# Mutating a minibinder against a TlpA family reductase

The starting design was a helical minibinder of 76 residues, modelled against a TlpA family protein disulfide reductase from Chryseobacterium.

Target sequence: MGTHFPIENYKNSEGKNFNSNDLKGKISFINFWSTHCEPCLEELPYLNKLKELSGETINFIAITYDSKEKVDQFLTKKPFNFQHITDSGQELKSYFTLLRNPMTFIVDKNGNIQEITGTIEETKFEILQKIVKESF

Starting design: NARERYYRYLREIKRRLKSPSFRRRAIRVLAENAEGVDSVEELIRELEGLSPDEIIEFIRYNFNYEDLEEVVKKLQ

Modelled complex:
Amino acid sequence: MGTHFPIENYKNSEGKNFNSNDLKGKISFINFWSTHCEPCLEELPYLNKLKELSGETINFIAITYDSKEKVDQFLTKKPFNFQHITDSGQELKSYFTLLRNPMTFIVDKNGNIQEITGTIEETKFEILQKIVKESF
Amino acid sequence: NARERYYRYLREIKRRLKSPSFRRRAIRVLAENAEGVDSVEELIRELEGLSPDEIIEFIRYNFNYEDLEEVVKKLQ
Repeated sequence: MGTHFPIENYKNSEGKNFNSNDLKGKISFINFWSTHCEPCLEELPYLNKLKELSGETINFIAITYDSKEKVDQFLTKKPFNFQHITDSGQELKSYFTLLRNPMTFIVDKNGNIQEITGTIEETKFEILQKIVKESF
Repeated sequence: NARERYYRYLREIKRRLKSPSFRRRAIRVLAENAEGVDSVEELIRELEGLSPDEIIEFIRYNFNYEDLEEVVKKLQ
């Protein structure tokens, strides 16, 4: 849980690798999801609200093994206003464990994992909302 | 609405999983239609070890509404 989040293993929306320091200075919410995962889709309103409440004070990043084309198609129909990383995160795909999409990593200002949470529902949203407010 | 139909499909599939012949067929269709499967035969073996509730959870996490509609057509 205090382990470095390896953001540098991923490419940003412009196709450039992140720098290992890119998350430093802000809390980051890093969400692993799939367009095929119905619970992932059900939590989107909560995720969008958390971003809306934070303004620019928190990094919001969504990672999926889905292709860019599949994600672009999805976004024409549903708002999901995170920074999107596609074709990635296959290592967290699992058919058979309790650790599956959706998963949200909460990363501290030093770039270290503070918490990992599963599907966000109303109770969890209220807890996360406090974290967002405290980052002001 | 689509969400209500999705959960109706899941309840119907769960009810039909009590039939051994339906269960075998459903597991094969699910394994053959899940995205990014390295080995369909390995997935079938894993699904065969699951309870009906666990199979329904597998569907929820791997098949959205559109995916499930296609599966339901193949199970008719």

The binder's fourth helix and the following loop lay along target residues Thr35 to Pro39, making backbone hydrogen bonds with His36 and Glu38. Its first helix reached target Glu38 and Glu42, while other side chains rested on target Tyr95 and Phe96. Every structure and binding change here was computed by a model that scores predicted interfaces, and none was measured. Each variant was compared with the parent sequence, the best design up to that point.

## Tyr6Asn + Phe63Asn

Binder Tyr6 had packed on target Glu38, and Phe63 had shared a backbone hydrogen bond with target His36. Predicted affinity fell sharply, and the model could not place the variant reliably. Asparagine can make the same backbone bond, so the loss of aromatic bulk may have been responsible.

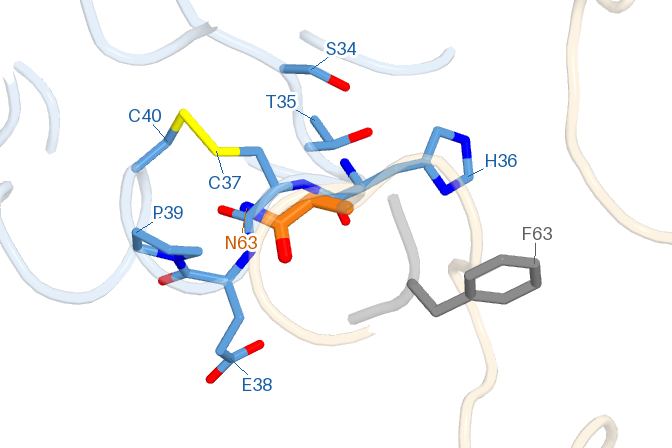
Phe63Asn laid onto the parent's pose near target His36 to Pro39, with the old side chain gray, the new one orange and target residues blue. These views use one predicted model apiece and draw its polar contacts as dashes; the description keeps to bonds found in a majority of the models.

## Glu35Asp + Tyr65Lys

Binder Glu35 had packed on target His36, formed a salt bridge with Lys70 and used its backbone to bond Lys93 and Tyr95. Binder Tyr65 had only grazed target Glu38. The modelled interface improved greatly, and this became the parent sequence.

Lys65 engaged target Glu38 through packing, a backbone hydrogen bond and a salt bridge. The shorter Asp35 kept the bridge to target Lys70, though it sat near the like-charged Asp66. The new charge pair plausibly outweighed binder Arg3's lost bridge to target Glu42, but neither mutation was tested alone.

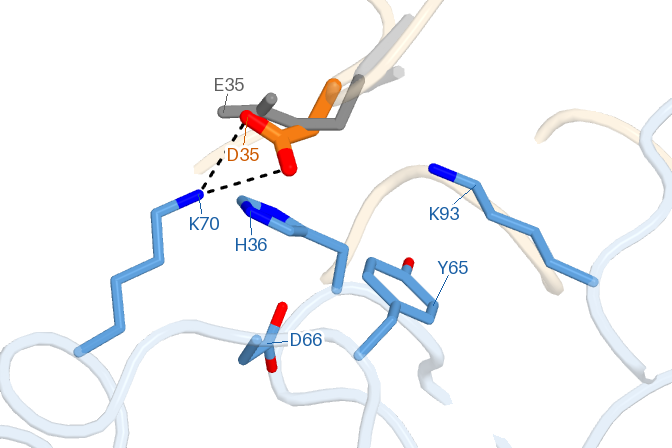
Glu35Asp among target His36, Asp66, Lys70 and Lys93.

## Asn62Phe + Asp67His

Binder Asn62 had brushed target His36 and Tyr95, and Asp67 had hydrogen-bonded to that histidine. The variant was far inferior by the score. Phe62 packed on target His36, but His67 found no steady partner and binder Phe58 left target Tyr95. The added packing apparently could not replace these contacts.

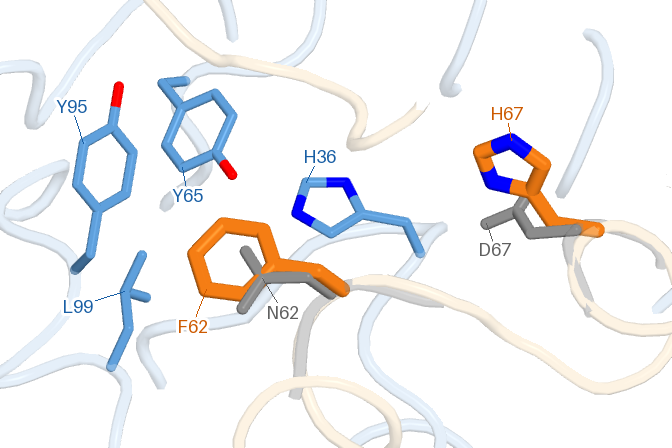
Asn62Phe and Asp67His with target His36 and Tyr95.

## Tyr6Phe + Phe58Leu + Asn62Arg

Binder Tyr6 had rested on target Glu38 and Phe58 on target Tyr95, with Asn62 at the fringe of target His36 and Tyr95. The combination was computed to be strongly unfavorable. No trustworthy pose emerged, leaving the cause unresolved.

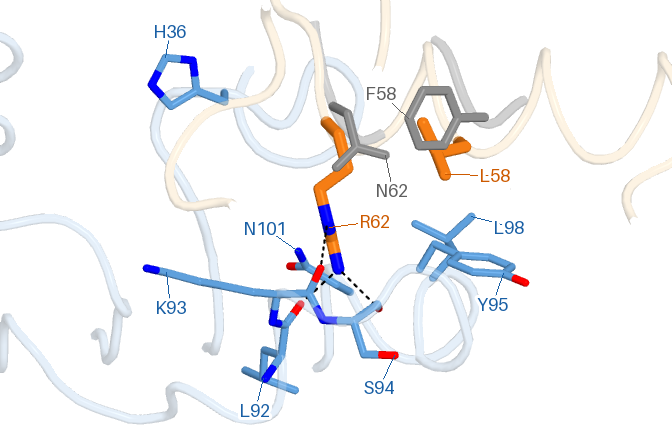
Asn62Arg and Phe58Leu near target His36, Tyr95 and Leu98.

## Arg60Asn + Asn64Arg

Binder Arg60 had bonded to the backbone of target Glu38, packed on Pro39 and paired with Glu42. Asn64 had hydrogen-bonded to the backbones of target Thr35 and His36. Predicted affinity fell steeply, and the binding mode became uncertain. Asparagine probably lacked the reach and charge for target Glu42, while arginine may have been too long for the close backbone contact.

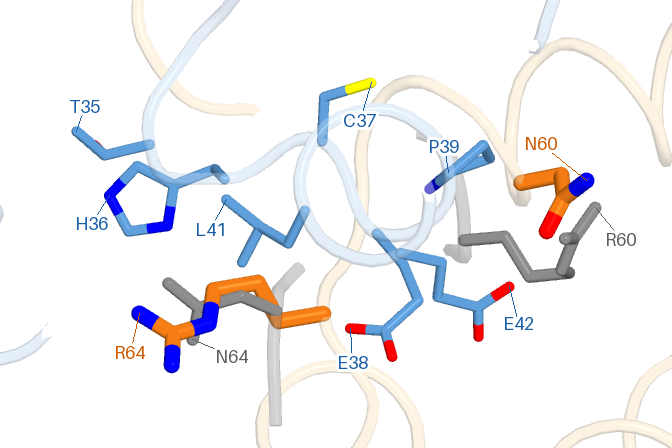
Asn64Arg and Arg60Asn along target Thr35 to Pro39 and Glu42.

## Asp35Leu + Tyr61Asp

Binder Asp35 had bridged to target Lys70, and Tyr61 had packed on target Pro39, Arg100 and Asn101. The modelled interface deteriorated. In a shifted pose, Asp61 and binder Glu57 both paired with target Arg100, but Leu35 only packed on target His36. Losing the Lys70 bridge and the packing on target Tyr95 likely outweighed the gains.

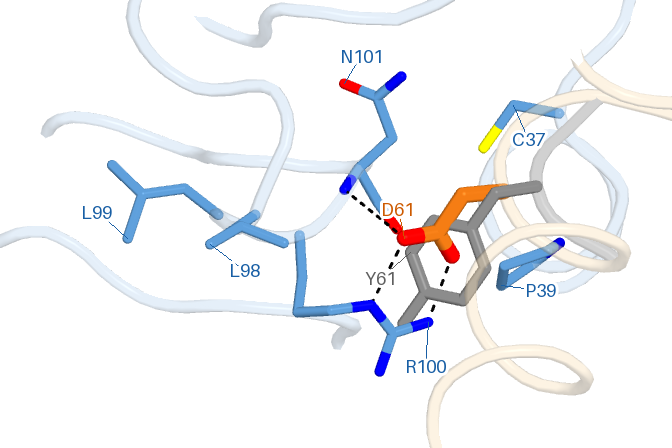
Tyr61Asp beside target Pro39, Arg100 and Asn101.

## Asp35Leu + Glu46Leu

Alongside the same exchange of the binder's partner for target Lys70, this variant replaced Glu46, which had lain on target Phe96. It was inferior by the score. Leu46 packed on target Leu98, but the Lys70 bridge and Tyr95 packing vanished again, suggesting that leucine poorly suited the charged surroundings of position 35.

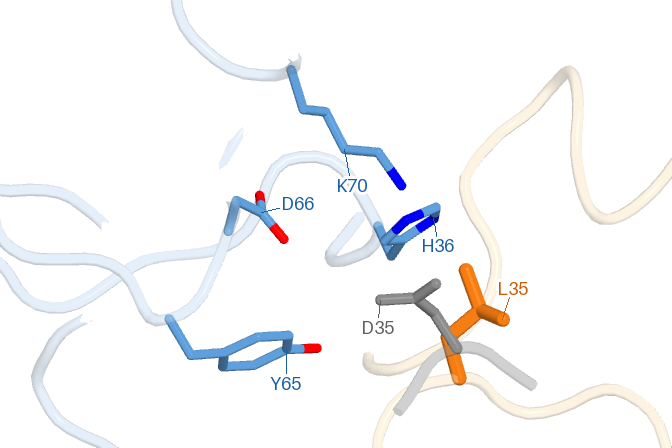
Asp35Leu with target His36, Asp66 and Lys70.

## Asp35Lys + Tyr61Phe + Lys65Arg

Binder Asp35 and Lys65 had paired with target Lys70 and Glu38 respectively, and Tyr61 had covered target Pro39, Arg100 and Asn101. Predicted affinity fell, and the pose moved. Phe61 packed on target Cys37, Pro39 and Arg100, while Arg65 kept its salt bridge but lost its backbone bond. Lys35 could not pair with target Lys70, a likely cost.

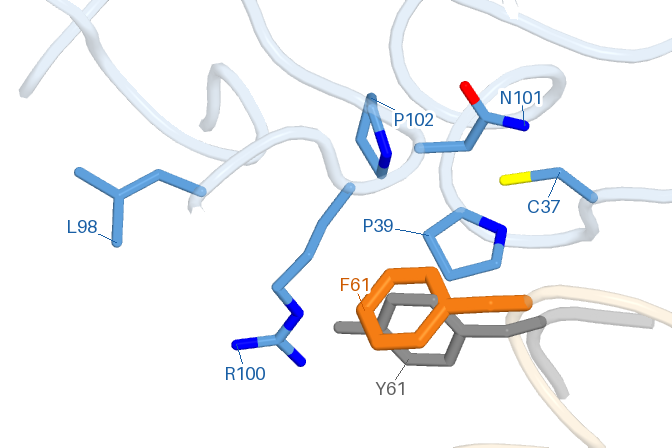
Tyr61Phe near target Cys37, Pro39 and Arg100.

## Gly36Thr + Glu46His

Binder Gly36 had skimmed target Lys93 and Tyr95, and Glu46 had packed on target Phe96. The score was essentially unchanged, so the parent sequence stayed. Thr36 made only glancing contact and His46 nothing steady. New contacts from binder residues 35, 37 and 38 to target Lys93 and Ser94 may have offset the lost packing.

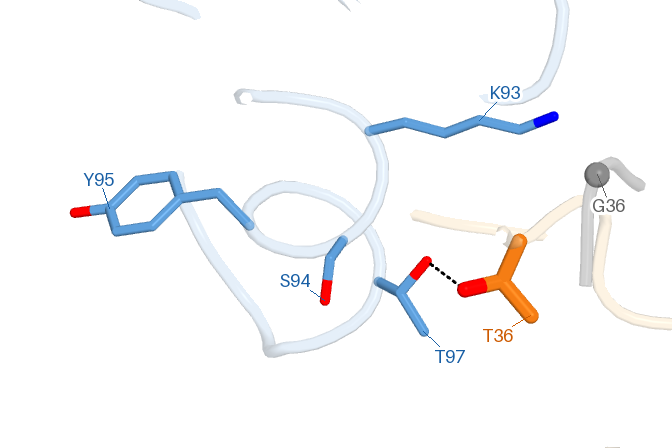
Gly36Thr beside target Lys93, Ser94 and Tyr95.

## Asp35Asn + Asn62Gln

Binder Asp35 had supplied the charge facing target Lys70, while Asn62 had lightly touched target His36 and Tyr95. The pair was computed to be unfavorable. Asn35 hydrogen-bonded to target His36, which Gln62 merely grazed, and the shifted binder lost its packing on target Tyr95 and Phe96. Since asparagine resembles aspartate in size, the missing charge was a likely contributor.

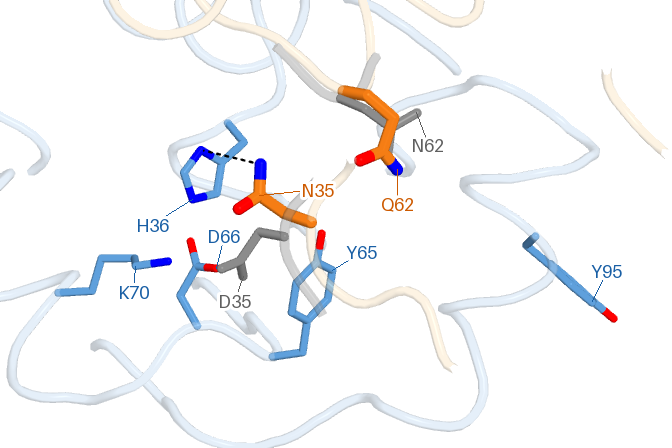
Asp35Asn and Asn62Gln with target His36, Lys70 and Tyr95.

## Tyr6Arg + Asp35Gln + Glu46Met

Binder Tyr6, Asp35 and Glu46 had contacted target Glu38, Lys70 and Phe96, respectively. The modelled interface deteriorated. Arg6 packed on target Glu38 without forming a salt bridge, and Met46 met target Leu98. Gln35 gave up the Lys70 bridge and binder Tyr7 its hydrogen bond to target Glu42, both plausible costs.

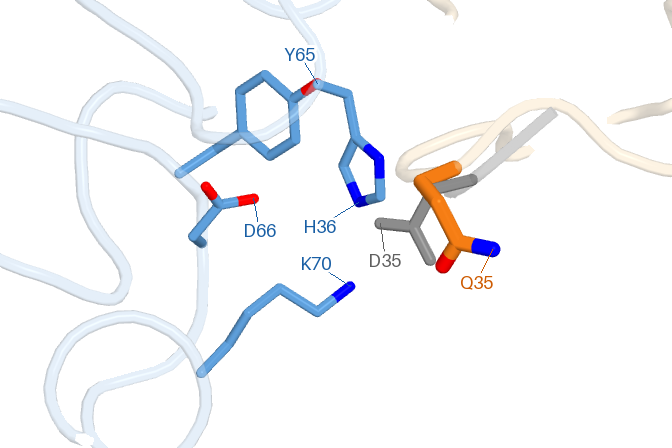
Asp35Gln facing target His36, Asp66 and Lys70.

## Glu46Gln + Tyr61Arg

Binder Glu46 had packed on target Phe96, and Tyr61 on target Pro39, Arg100 and Asn101. This variant was superior by the score and became the parent sequence. Gln46 lay on target Tyr95, and Arg61 traded the ring's packing for a hydrogen bond to the backbone of target Asn101. Arginine's reach may have suited that loop, though the contacts only partly explained the gain.

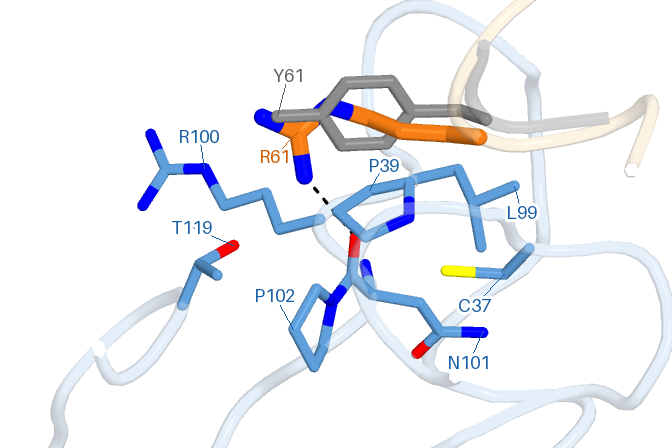
Tyr61Arg near target Pro39, Arg100, Asn101 and Pro102.

## Tyr6Asp + Glu42Trp

Binder Tyr6 had packed on target Glu38, and the binder's own Glu42 had just reached target Tyr95. Predicted affinity fell. Trp42 packed on target Leu98, but Asp6 had no steady contact and binder Tyr7 lost its bond to target Glu42. An acid facing these glutamates was probably repelled.

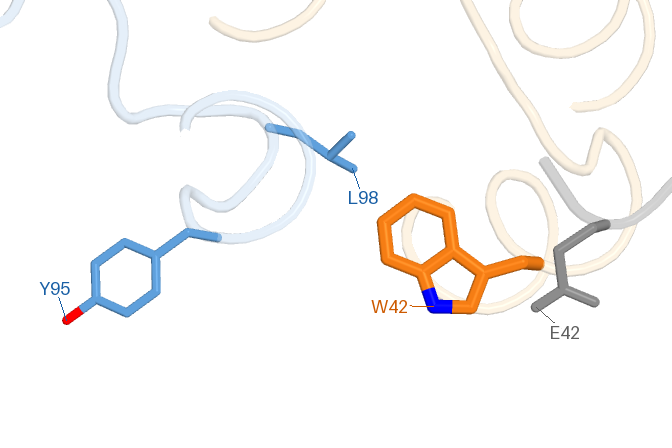
Binder Glu42Trp with target Tyr95 and Leu98.

## Tyr6Phe + Arg60Gln

Binder Tyr6 had leaned on target Glu38, and Arg60 had engaged target Glu38, Pro39 and Glu42. The mutations were computed to be unfavorable. Phe6 preserved its packing, whereas Gln60 kept only the backbone bond. Binder Arg3 took over the bridge to target Glu42, apparently an incomplete substitute.

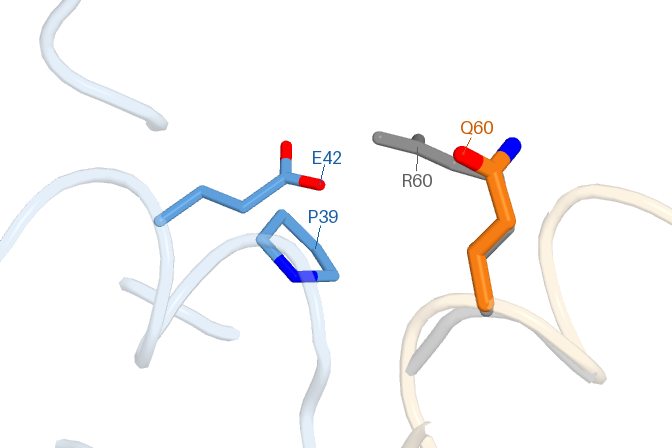
Arg60Gln beside target Pro39 and Glu42.

## Gly36Asn + Ile44Val + Phe58Trp

Binder Gly36 had faint contact with target Lys93, while Ile44 and Phe58 had no steady partners in this parent. Predicted affinity rose, and all three mutations were carried forward. Asn36 packed on target Tyr65, hydrogen-bonded to Gln90 and made a backbone bond to Lys93. Val44 stayed off the target and Trp58 grazed target Leu98, making Asn36 the likeliest contributor, though it was not isolated.

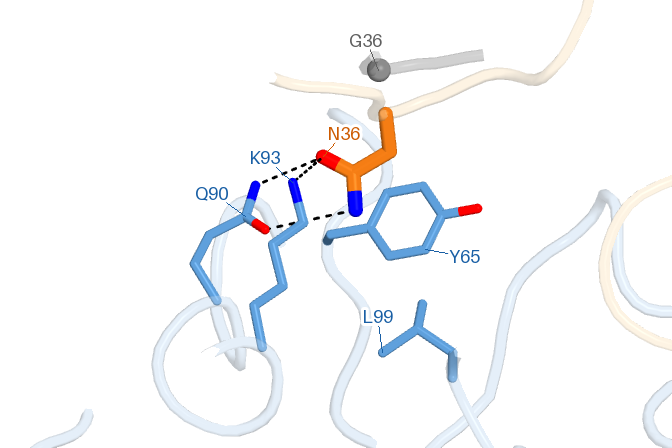
Gly36Asn among target Tyr65, Gln90 and Lys93.

## Asn36Tyr + Lys65Ser

Binder Asn36 had contacted target Tyr65, Gln90 and Lys93, and Lys65 had paired with target Glu38. The modelled interface deteriorated markedly. Tyr36 packed on target Tyr65 and Asp66 but lost the Gln90 bond, while Ser65 retained only its backbone bond. Both polar losses probably mattered.

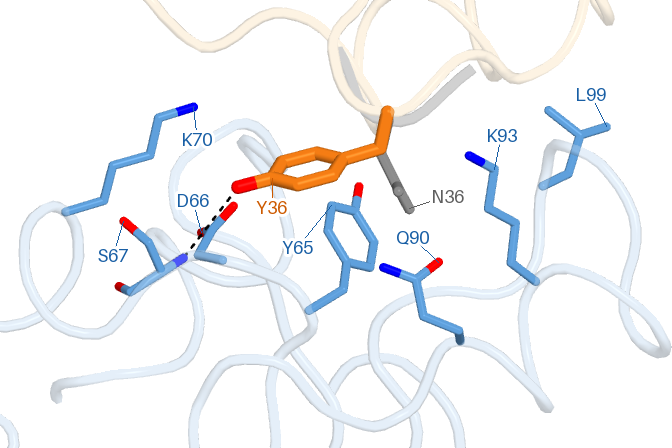
Asn36Tyr near target Tyr65, Asp66, Gln90 and Lys93.

## Gln46Glu + Lys65Ser

Binder Gln46 had by now settled on target Leu98, and Lys65 had held its bridge to target Glu38. The variant was inferior by the score. Glu46 kept the packing, so Ser65's loss of the salt bridge and packing was the clearer explanation. The smaller drop here also suggested that Asn36Tyr had carried a cost of its own.

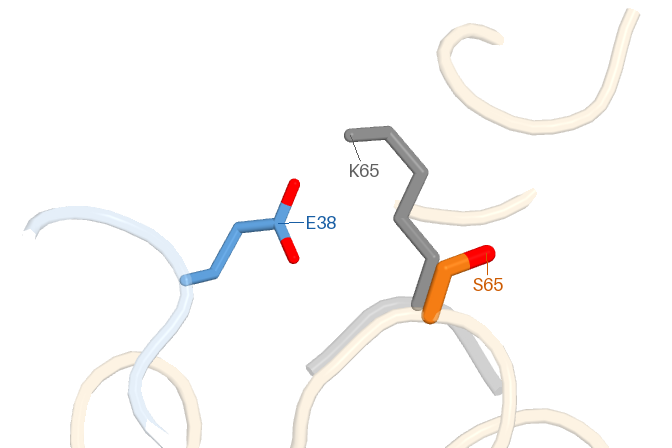
Lys65Ser opposite target Glu38.

## The final design and what the target wants

The best design carried Glu35Asp + Gly36Asn + Ile44Val + Glu46Gln + Phe58Trp + Tyr61Arg + Tyr65Lys. It was far superior to the start by the score, with a confidently predicted interface.

Final sequence: NARERYYRYLREIKRRLKSPSFRRRAIRVLAENADNVDSVEELVRQLEGLSPDEIIEWIRRNFNKEDLEEVVKKLQ

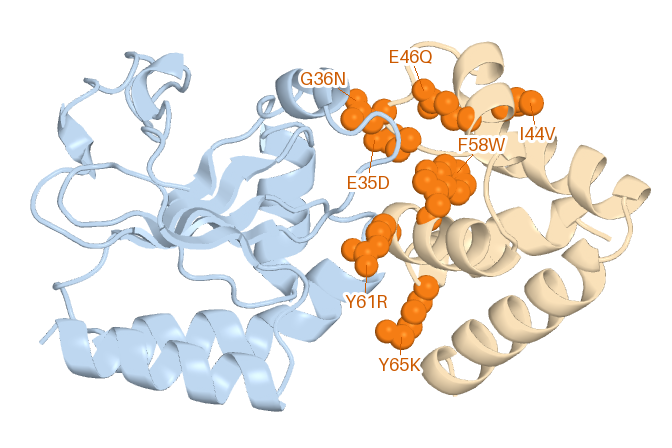
The final complex, with the target pale blue, the binder pale orange and side chains that differ from the start as orange spheres.

The predictions favored complementary charges around a core of backbone hydrogen bonds. Binder positions 60, 63 and 64 held the backbone of target Thr35, His36 and Glu38, with Asp67 also bonding His36. Long, positive side chains suited the target's glutamates: Arg60 for Glu42 and Lys65 for Glu38. Binder position 35 called for an acid facing target Lys70, and position 36 for a compact amide able to reach target Gln90. Arginine at binder position 61 suited the backbone of target Asn101, and Tyr6 and Tyr7 supported the contact with the glutamates.

The predictions argued against neutral or positive residues at binder position 35, shorter neutral ones at 60 or 65, and disturbing Tyr6, Phe63, Asn64 or Asp67. Added hydrophobic packing did not rescue variants that lost key polar contacts. Because every variant combined mutations, these preferences remain inferences.